Researcher: The target is a DUF1330 domain-containing protein from Alphaproteobacteria, possibly just one domain of it.

Target sequence: MFHMLTCFDLKPGTEIGAFRSSYSDFVKYMQSINLVEGTGPIGERQSDTAMDTDGERDHSFFVIMSFKDRAQVDEAVALLYAHDGPSEVAHKAVYWKVENPVFICWQDLD

Starting nanobody sequence: QVQLQESGGGLVQPGGSLRLSCAASGTIFDRYEVGWYRQAPGKERELVASIYPIGYPDYAESVEGRFTISRDNVKNTLYLQMNSLKPEDTAMYYCRDGRYKSWGQGTQVTVSS

Predicted complex (target, then binder):
Amino acid sequence: MFHMLTCFDLKPGTEIGAFRSSYSDFVKYMQSINLVEGTGPIGERQSDTAMDTDGERDHSFFVIMSFKDRAQVDEAVALLYAHDGPSEVAHKAVYWKVENPVFICWQDLD
Amino acid sequence: QVQLQESGGGLVQPGGSLRLSCAASGTIFDRYEVGWYRQAPGKERELVASIYPIGYPDYAESVEGRFTISRDNVKNTLYLQMNSLKPEDTAMYYCRDGRYKSWGQGTQVTVSS
């Protein structure tokens, strides 16, 4: 499988519950058109544990989206960069709430 | 830390145009998501337009087709071109940087007949 970690903050005036709703709708739509396999839970950073060693990022929230393979993620990105249709409506509801996102991608080793 | 300063606001009649500018003290507009917010009297601050580093702009539904966000990476300046202005566009307009979470001081736009 292919995975994308999103590290993010919320724009001023946005609550995590509103983001959760929009994110769920986006993932469900993309699953319905076979462009996302699934998602993990939305997480909040725990920077006060000894295991949180990253000094570069200061994002509050994290979520992992998963895809069947690199081809599925490339198709999903191409669709979203077209900025059109129901996929854009659902996607905008998410990124309109987010600021300073960082994406880290990996593929499962055999 | 980044300092932001807006300019270009003023008084304009309905249907008129204004261009807002936001100057930054650091090189942020080609690297990070940035945007324009506005706050009308008695209302919460709302996002009007944002742009990602690769030049991907987006807009609030209420301004789409009338407003254009753009940036000049050489001058380190963010712009908001506002056309077909309406009285409901009257607000203090703020530039915001998503990386360092900086605000400018704001520039007033007043649309009145």
């Amino acid at each position: 499988m292919f995975h994308m970690l999103t590290c993010f903050d919320l724009k001023p005036g946005t609550e995590i519950g509103a983001f959760r709703s929009s994110y769920s709708d986006f993932v469900k739509y993309m699953q319905s058109i076979n462009l996302v396999e699934g998602t993990g839970p939305i997480g909040e950073r725990q920077s006060d544990t000894a295991m949180d060693t990253d000094g570069e990022r200061d994002h509050s929230f994290f979520v992992i989206m998963s895809f069947k393979d690199r081809a599925q993620v490339d198709e999903a990105v191409a669709l979203l960069y077209a900025h059109d249709g129901p996929s854009e409506v659902a996607h905008k509801a998410v990124y309109w709430k987010v600021e300073n996102p960082v994406f880290i991608c990996w593929q499962d080793l055999d | 830390q980044v300092q932001l300063q807006e300019s270009g606001g003023g008084l304009v009649q309905p249907g008129g145009s204004l261009r807002l500018s936001c100057a930054a003290s650091g090189t942020i507009f080609d690297r990070y998501e940035v945007g324009w917010y506005r706050q009308a009297p008695g209302k919460e601050r709302e996002l009007v337009a944002s742009i990602y580093p690769i030049g991907y702009p987006d807009y609030a539904e209420s301004v789409e087709g009338r407003f254009t966000i753009s940036r000049d990476n050489v001058k380190n300046t963010l712009y908001l071109q506002m056309n077909s202005l309406k009285p409901e566009d009257t607000a203090m307009y703020y530039c915001r940087d998503g990386r360092y979470k900086s605000w400018g001081q704001g520039t007033q736009v007043t649309v009145s007949s």

Modeller: All structures and binding changes here are computed predictions, not measurements.

Researcher: Numbering each chain sequentially, the first step changes the binder's tyrosine 59 to threonine. This CDR2 residue hydrogen-bonds through its backbone to the target's Lys92.

Modeller: The substitution is predicted to be helpful, and this variant becomes the current lead. Thr59 keeps the backbone bond, while the binder's Asp58 stops packing on the target's Tyr95. The contacts don't explain the gain, though a smaller polar side chain may fit more comfortably.

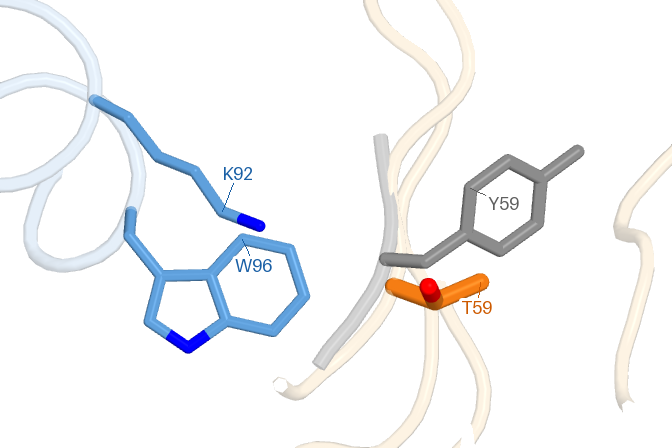
Binder tyrosine 59 to threonine, with the old side chain in gray, the new one in orange, and the target's Lys92 and Trp96 in blue. In every panel, a dashed line is a polar contact in that particular model; the description keeps to bonds found in a majority of the models.

Researcher: What about proline 57 to alanine, also in the binder's CDR2? The proline has no steady contact with the target.

Modeller: It ranks about the same, so the current lead stays. Alanine makes no steady contact either, and the loop apparently manages without proline's rigidity.

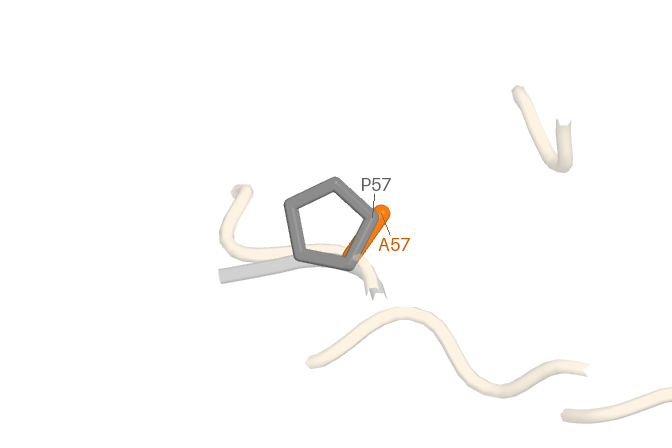
Binder proline 57 to alanine, with no target residue near enough to draw.

Researcher: In CDR3, the binder's Arg96 rests against the target's Pro12 and forms a salt bridge with its Glu99. What does arginine 96 to isoleucine do?

Modeller: That brings a large predicted loss and is dropped. The variant has no reliable placement on the target. Isoleucine is hydrophobic but cannot pair with a carboxylate, so the missing salt bridge is a likely cause.

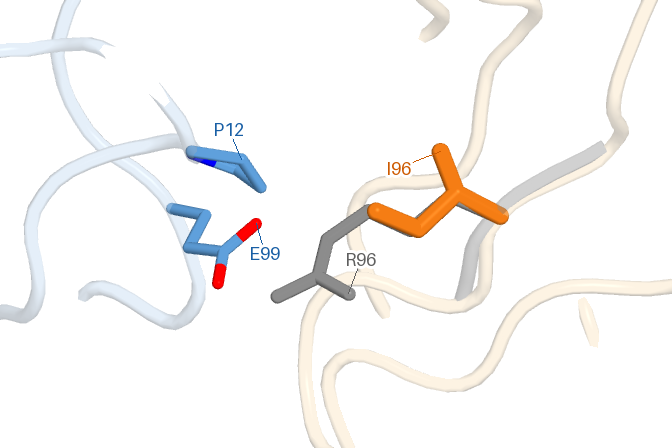
Binder arginine 96 to isoleucine, overlaid on the earlier pose, with target Pro12 and Glu99.

Researcher: Nearby, the binder's Gly98 only grazes the target's Glu99 and Asn100. How does glycine 98 to serine fare?

Modeller: It is predicted to be harmless, but isn't kept. Serine packs against the target's Glu99, and the binder's Glu33 no longer sits close to that like charge. However, the binder's Tyr52 loses hydrogen bonds to the target backbone at Tyr95 and Val98, so the effects may cancel.

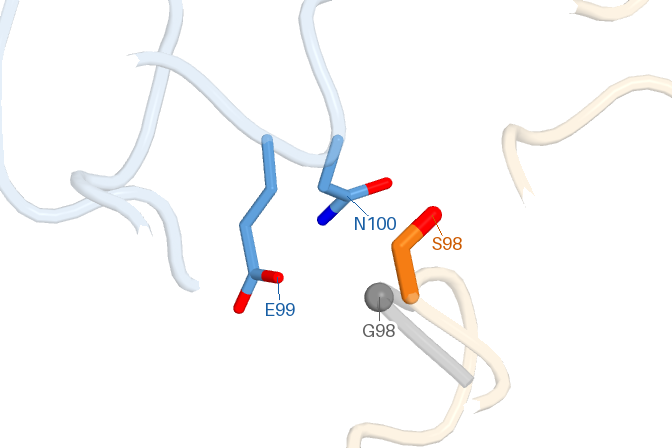
Binder glycine 98 to serine, with target Glu99 and Asn100.

Researcher: Suppose the binder's arginine 96 goes to threonine, changing the residue that meets the target's Pro12 and Glu99.

Modeller: The variant ranks far lower, and Arg96 stays. No dependable pose emerges. Threonine can donate a hydrogen bond, but it is uncharged and probably too short to reach the glutamate.

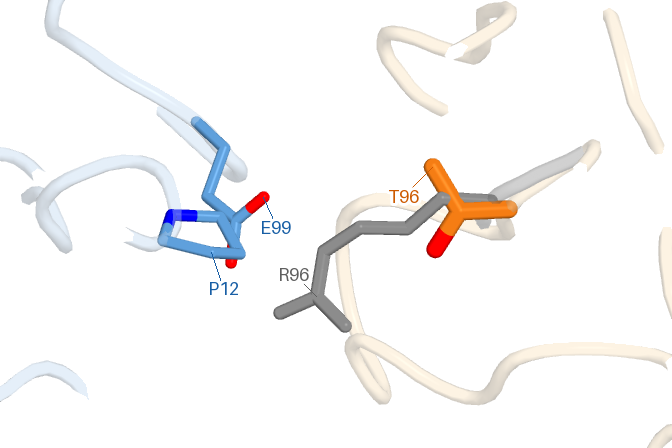
Binder arginine 96 to threonine, overlaid on the earlier pose, with target Pro12 and Glu99.

Researcher: And arginine 96 to tyrosine, at that same binder site between the target's Pro12 and Glu99?

Modeller: This is predicted to be very harmful and is discarded. How the variant would sit is uncertain. Aromatic rings often stack well on proline, and tyrosine offers length and a hydroxyl, but those apparently cannot replace a positive charge.

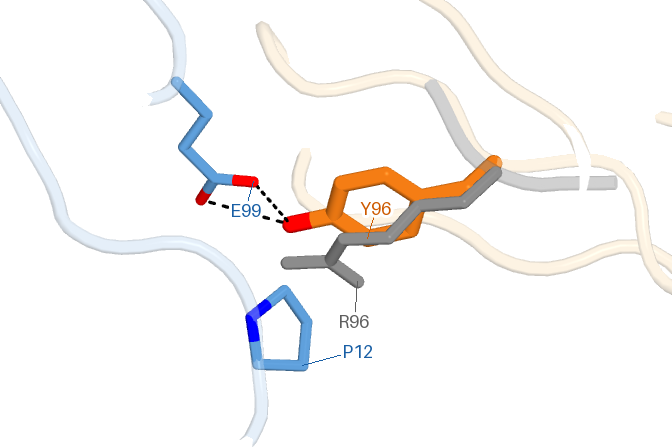
Binder arginine 96 to tyrosine, with target Pro12 and Glu99.

Researcher: The current lead's Thr59 bonds through its backbone to the target's Lys92. What happens with threonine 59 to isoleucine?

Modeller: It ranks far lower, so threonine remains. The backbone bond survives, but the binder's Tyr52 loses its hydrogen bond to the target's Val98 backbone. The binder's Asp58 also loses its bond to the target's Tyr95 and is no longer near its Glu88. Tyrosine and threonine both carry a hydroxyl, so a purely hydrophobic residue here may unsettle CDR2.

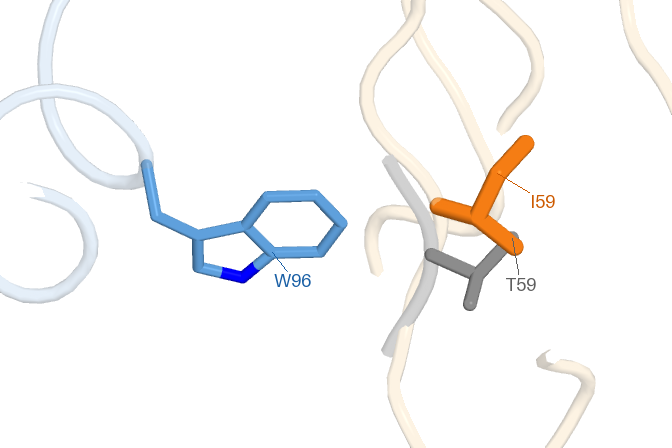
Binder threonine 59 to isoleucine, with target Trp96.

Researcher: Take arginine 96 to alanine in the binder, where the arginine packs on the target's Pro12 and pairs with its Glu99.

Modeller: The predicted loss is large, and the current lead is unchanged. The complex has no trustworthy arrangement. Alanine is too small to crowd anything, which suggests that these variants suffer from losing arginine's interactions more than from clashes.

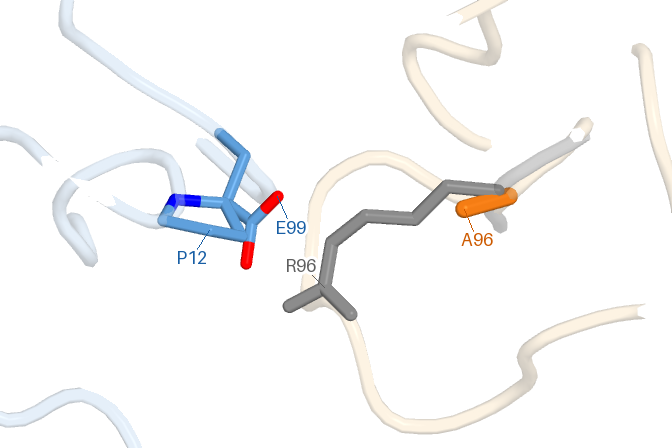
Binder arginine 96 to alanine, overlaid on the earlier pose, with target Pro12 and Glu99.

Researcher: The binder's Asp58, in CDR2, packs on and forms a salt bridge with the target's Lys92. It also hydrogen-bonds to the target's Tyr95 and lies near its acidic Glu88. What of aspartate 58 to serine?

Modeller: That ranks higher and becomes the current lead. Ser58 hydrogen-bonds to the target's Lys92 and packs on its Trp96. Removing the repulsion from Glu88 may outweigh giving up the salt bridge and the bond to Tyr95.

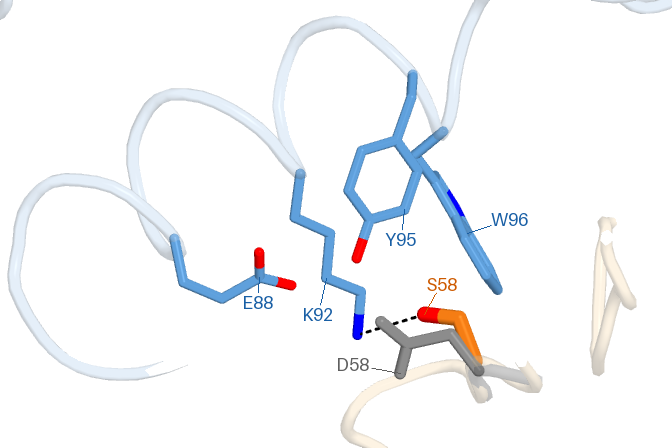
Binder aspartate 58 to serine, with target Glu88, Lys92, Tyr95 and Trp96.

Researcher: This step combines glutamate 33 to aspartate, in the binder's CDR1, with arginine 96 to proline. Glu33 only brushes the target's Lys11, Glu99 and Asn100, while Arg96 engages its Pro12 and Glu99.

Modeller: Together they are predicted to be very harmful, and neither is kept. The binder's placement becomes uncertain. Losing Arg96 could be enough, judging by the earlier steps, but the two effects can't be separated.

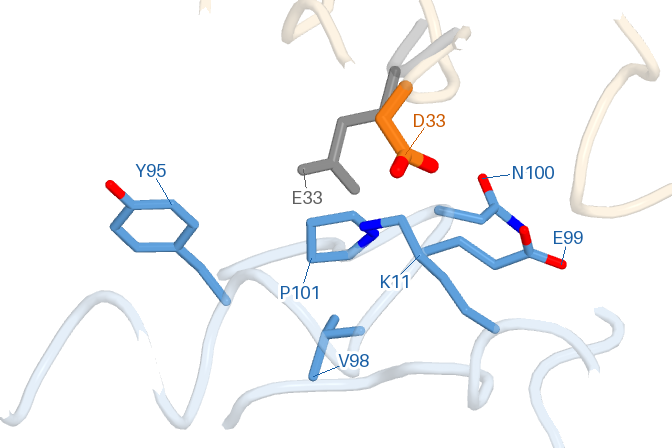
Binder glutamate 33 to aspartate, overlaid on the earlier pose, with target residues including Lys11, Glu99 and Asn100.

Researcher: The binder's Tyr52, in CDR2, now makes only light contact with the target's Tyr95. How about tyrosine 52 to phenylalanine?

Modeller: The ranking barely moves, and tyrosine stays. Phenylalanine packs against the target's Tyr95, and the hydroxyl seems dispensable in this design.

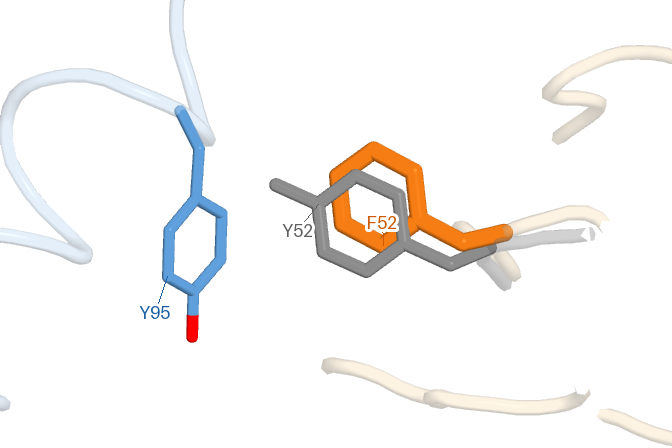
Binder tyrosine 52 to phenylalanine, with target Tyr95.

Researcher: What does arginine 96 to methionine do to the binder's contact with the target's Pro12 and Glu99?

Modeller: It ranks far lower and is set aside, with no convincing pose. Methionine resembles arginine's long, flexible stem without the charged tip, which strengthens the inference that the salt bridge matters.

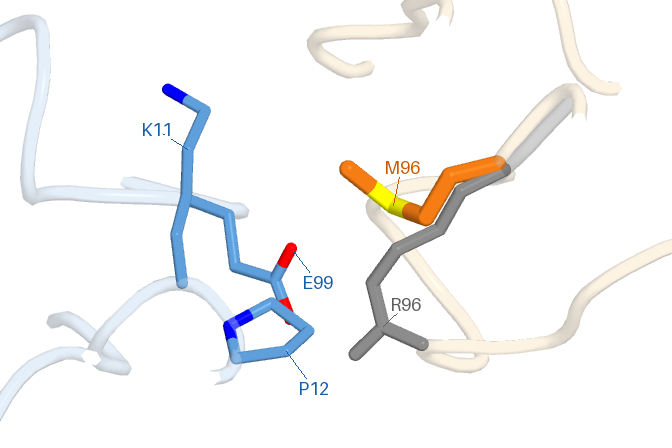
Binder arginine 96 to methionine, overlaid on the earlier pose, with target Lys11, Pro12 and Glu99.

Researcher: Now serine 50 to aspartate with tyrosine 56 to glutamine, both in the binder's CDR2. Ser50 grazes the target's Lys11 and Trp96, and Tyr56 packs on and hydrogen-bonds to its His83.

Modeller: The pair is predicted to be harmless, with no gain to carry forward. Asp50 forms a salt bridge with the target's Lys11 and packs on its Trp96. Gln56 still lies against His83 but lacks the hydrogen bond, and the binder's Ser58 picks up packing on the target's Tyr95. A gain could be offsetting a loss, or both substitutions could be neutral.

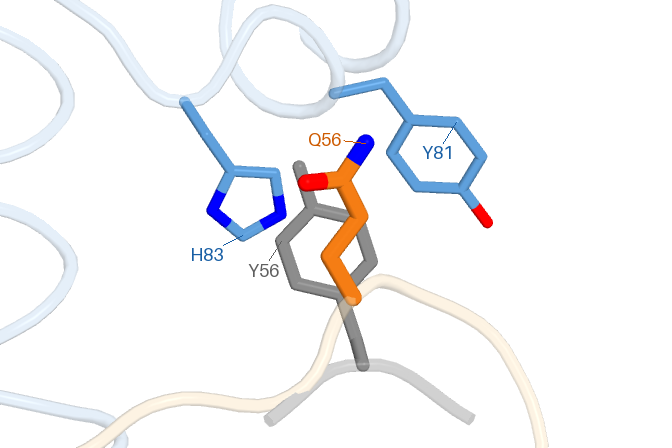
Binder tyrosine 56 to glutamine, with target Tyr81 and His83.

Researcher: And tyrosine 52 to asparagine together with glycine 98 to serine? The binder's Tyr52 brushes the target's Tyr95, and its Gly98 brushes the target's Glu99 and Asn100.

Modeller: There is no appreciable predicted change, so the current lead stands. Asn52 has no steady contact, and Ser98 packs on the target's Glu99. The binder's Ser58 switches its hydrogen bond from the target's Lys92 to Tyr95, and the binder's Arg99 loses a salt bridge with the target's Asp58. Since Ser98 was neutral earlier, the ring at 52 probably contributes little.

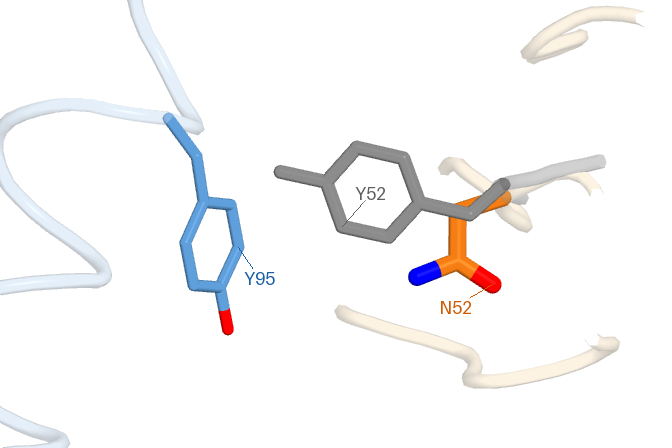
Binder tyrosine 52 to asparagine, with target Tyr95.

Researcher: This step pairs isoleucine 54 to threonine with serine 58 to aspartate in the binder's CDR2. Ile54 has no steady target contact, while Ser58 bonds to the target's Lys92 and packs on its Trp96.

Modeller: The combination gives a predicted gain and becomes the current lead. Asp58 packs on the target's Lys92 and Trp96, and regains the Lys92 salt bridge, the Tyr95 hydrogen bond and the closeness to Glu88. The binder's Ala60 stops packing on the target's Trp96, and its Arg99 loses the bridge to the target's Asp58.

Only Thr54 distinguishes this design from the lead after the first step, which points to it as useful. It has no steady target contact, so the reason is unclear, though a polar residue may suit the loop better.

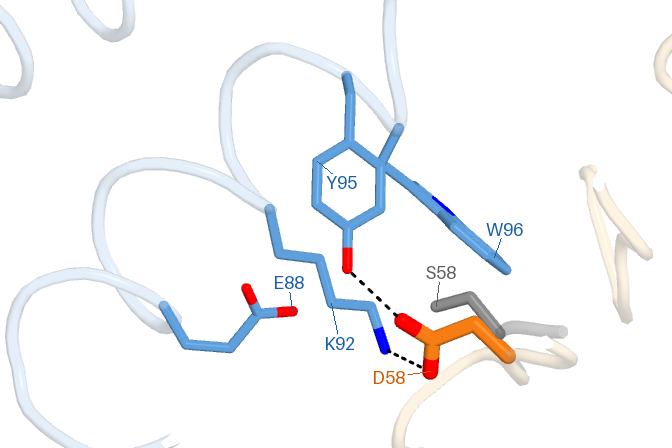
Binder serine 58 to aspartate, with target Glu88, Lys92, Tyr95 and Trp96.

Researcher: The binder's Arg99, in CDR3, now just skims the target's Asn100. What about arginine 99 to asparagine?

Modeller: It is predicted to be harmful, so arginine is retained. Asparagine skims the same residue, and the contacts don't account for the loss. Arginine's charge may help at longer range, given the target's acidic Asp58 and Glu99.

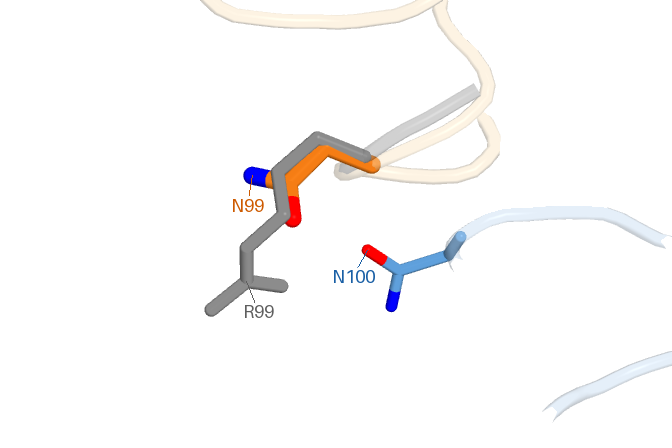
Binder arginine 99 to asparagine, with target Asn100.

Researcher: How does proline 57 to alanine fare on the current lead? The binder's proline still has no steady target contact.

Modeller: It ranks about level, and proline stays. Alanine makes no steady contact itself, but the binder's Tyr56 gains hydrogen bonds to the target's Glu88 and Tyr95, while the binder's Asp58 stops packing on the target's Trp96. The loop seems to rearrange without net benefit.

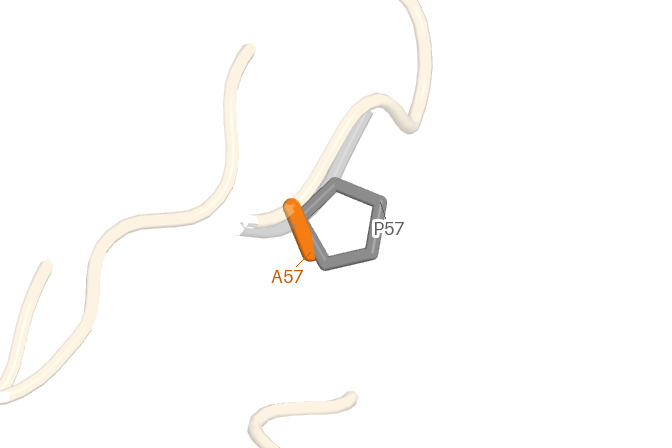
Binder proline 57 to alanine, with no target residue in drawing range.

Researcher: And tyrosine 52 to phenylalanine, now that the binder's Tyr52 packs against the target's Tyr95?

Modeller: That is predicted to be harmless and isn't adopted. Phenylalanine preserves the packing, so the hydroxyl again appears unnecessary.

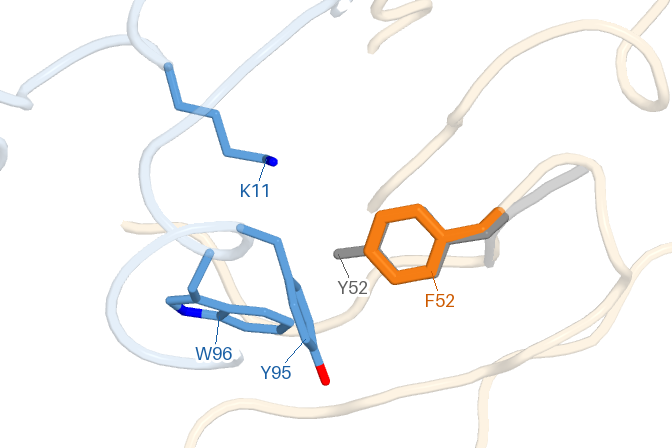
Binder tyrosine 52 to phenylalanine, with target Lys11, Tyr95 and Trp96.

Researcher: Which design ranks highest overall?

Modeller: The one carrying tyrosine 59 to threonine and isoleucine 54 to threonine, with its original Asp58 restored. It ranks far higher than the start, although confidence in its predicted interface is only moderate.

Final sequence: QVQLQESGGGLVQPGGSLRLSCAASGTIFDRYEVGWYRQAPGKERELVASIYPTGYPDTAESVEGRFTISRDNVKNTLYLQMNSLKPEDTAMYYCRDGRYKSWGQGTQVTVSS

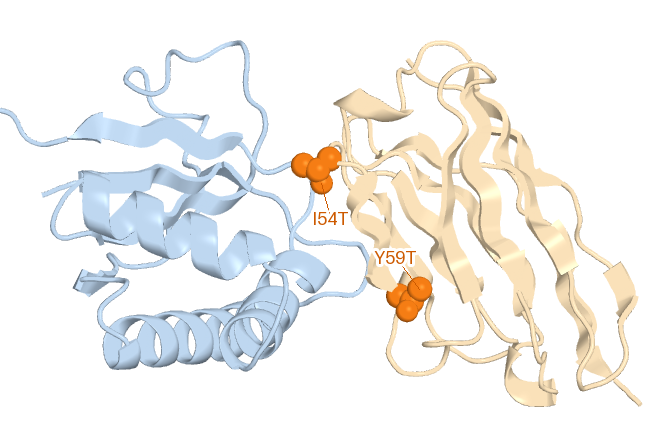
The whole final complex, with the target in pale blue, the binder in pale orange, and side chains that differ from the start as orange spheres.

Researcher: What does this target want from a binder?

Modeller: Above all, the predictions favor a long, positive side chain at binder position 96, where arginine packs on the target's Pro12 and pairs with its Glu99. The binder's Tyr37 and Trp103 also lie against Pro12, and its Leu47 covers the target's Lys11 and Trp96. Binder Glu33 and Lys101 complement the target's Lys11 and Asp9, respectively. None of those supporting residues is varied alone, so their importance is less certain.

Against the target's helix bearing Lys92, Tyr95 and Trp96, the predictions favor a small polar residue at binder position 58, either serine or aspartate, and threonine at 59. They also favor threonine at 54 and arginine at 99, despite little direct contact. Binder positions 52, 57 and 98 tolerate the substitutions tried, as do 50 and 56 as a pair. The changes to avoid are an uncharged residue at 96, isoleucine at 59 and, less severely, asparagine at 99.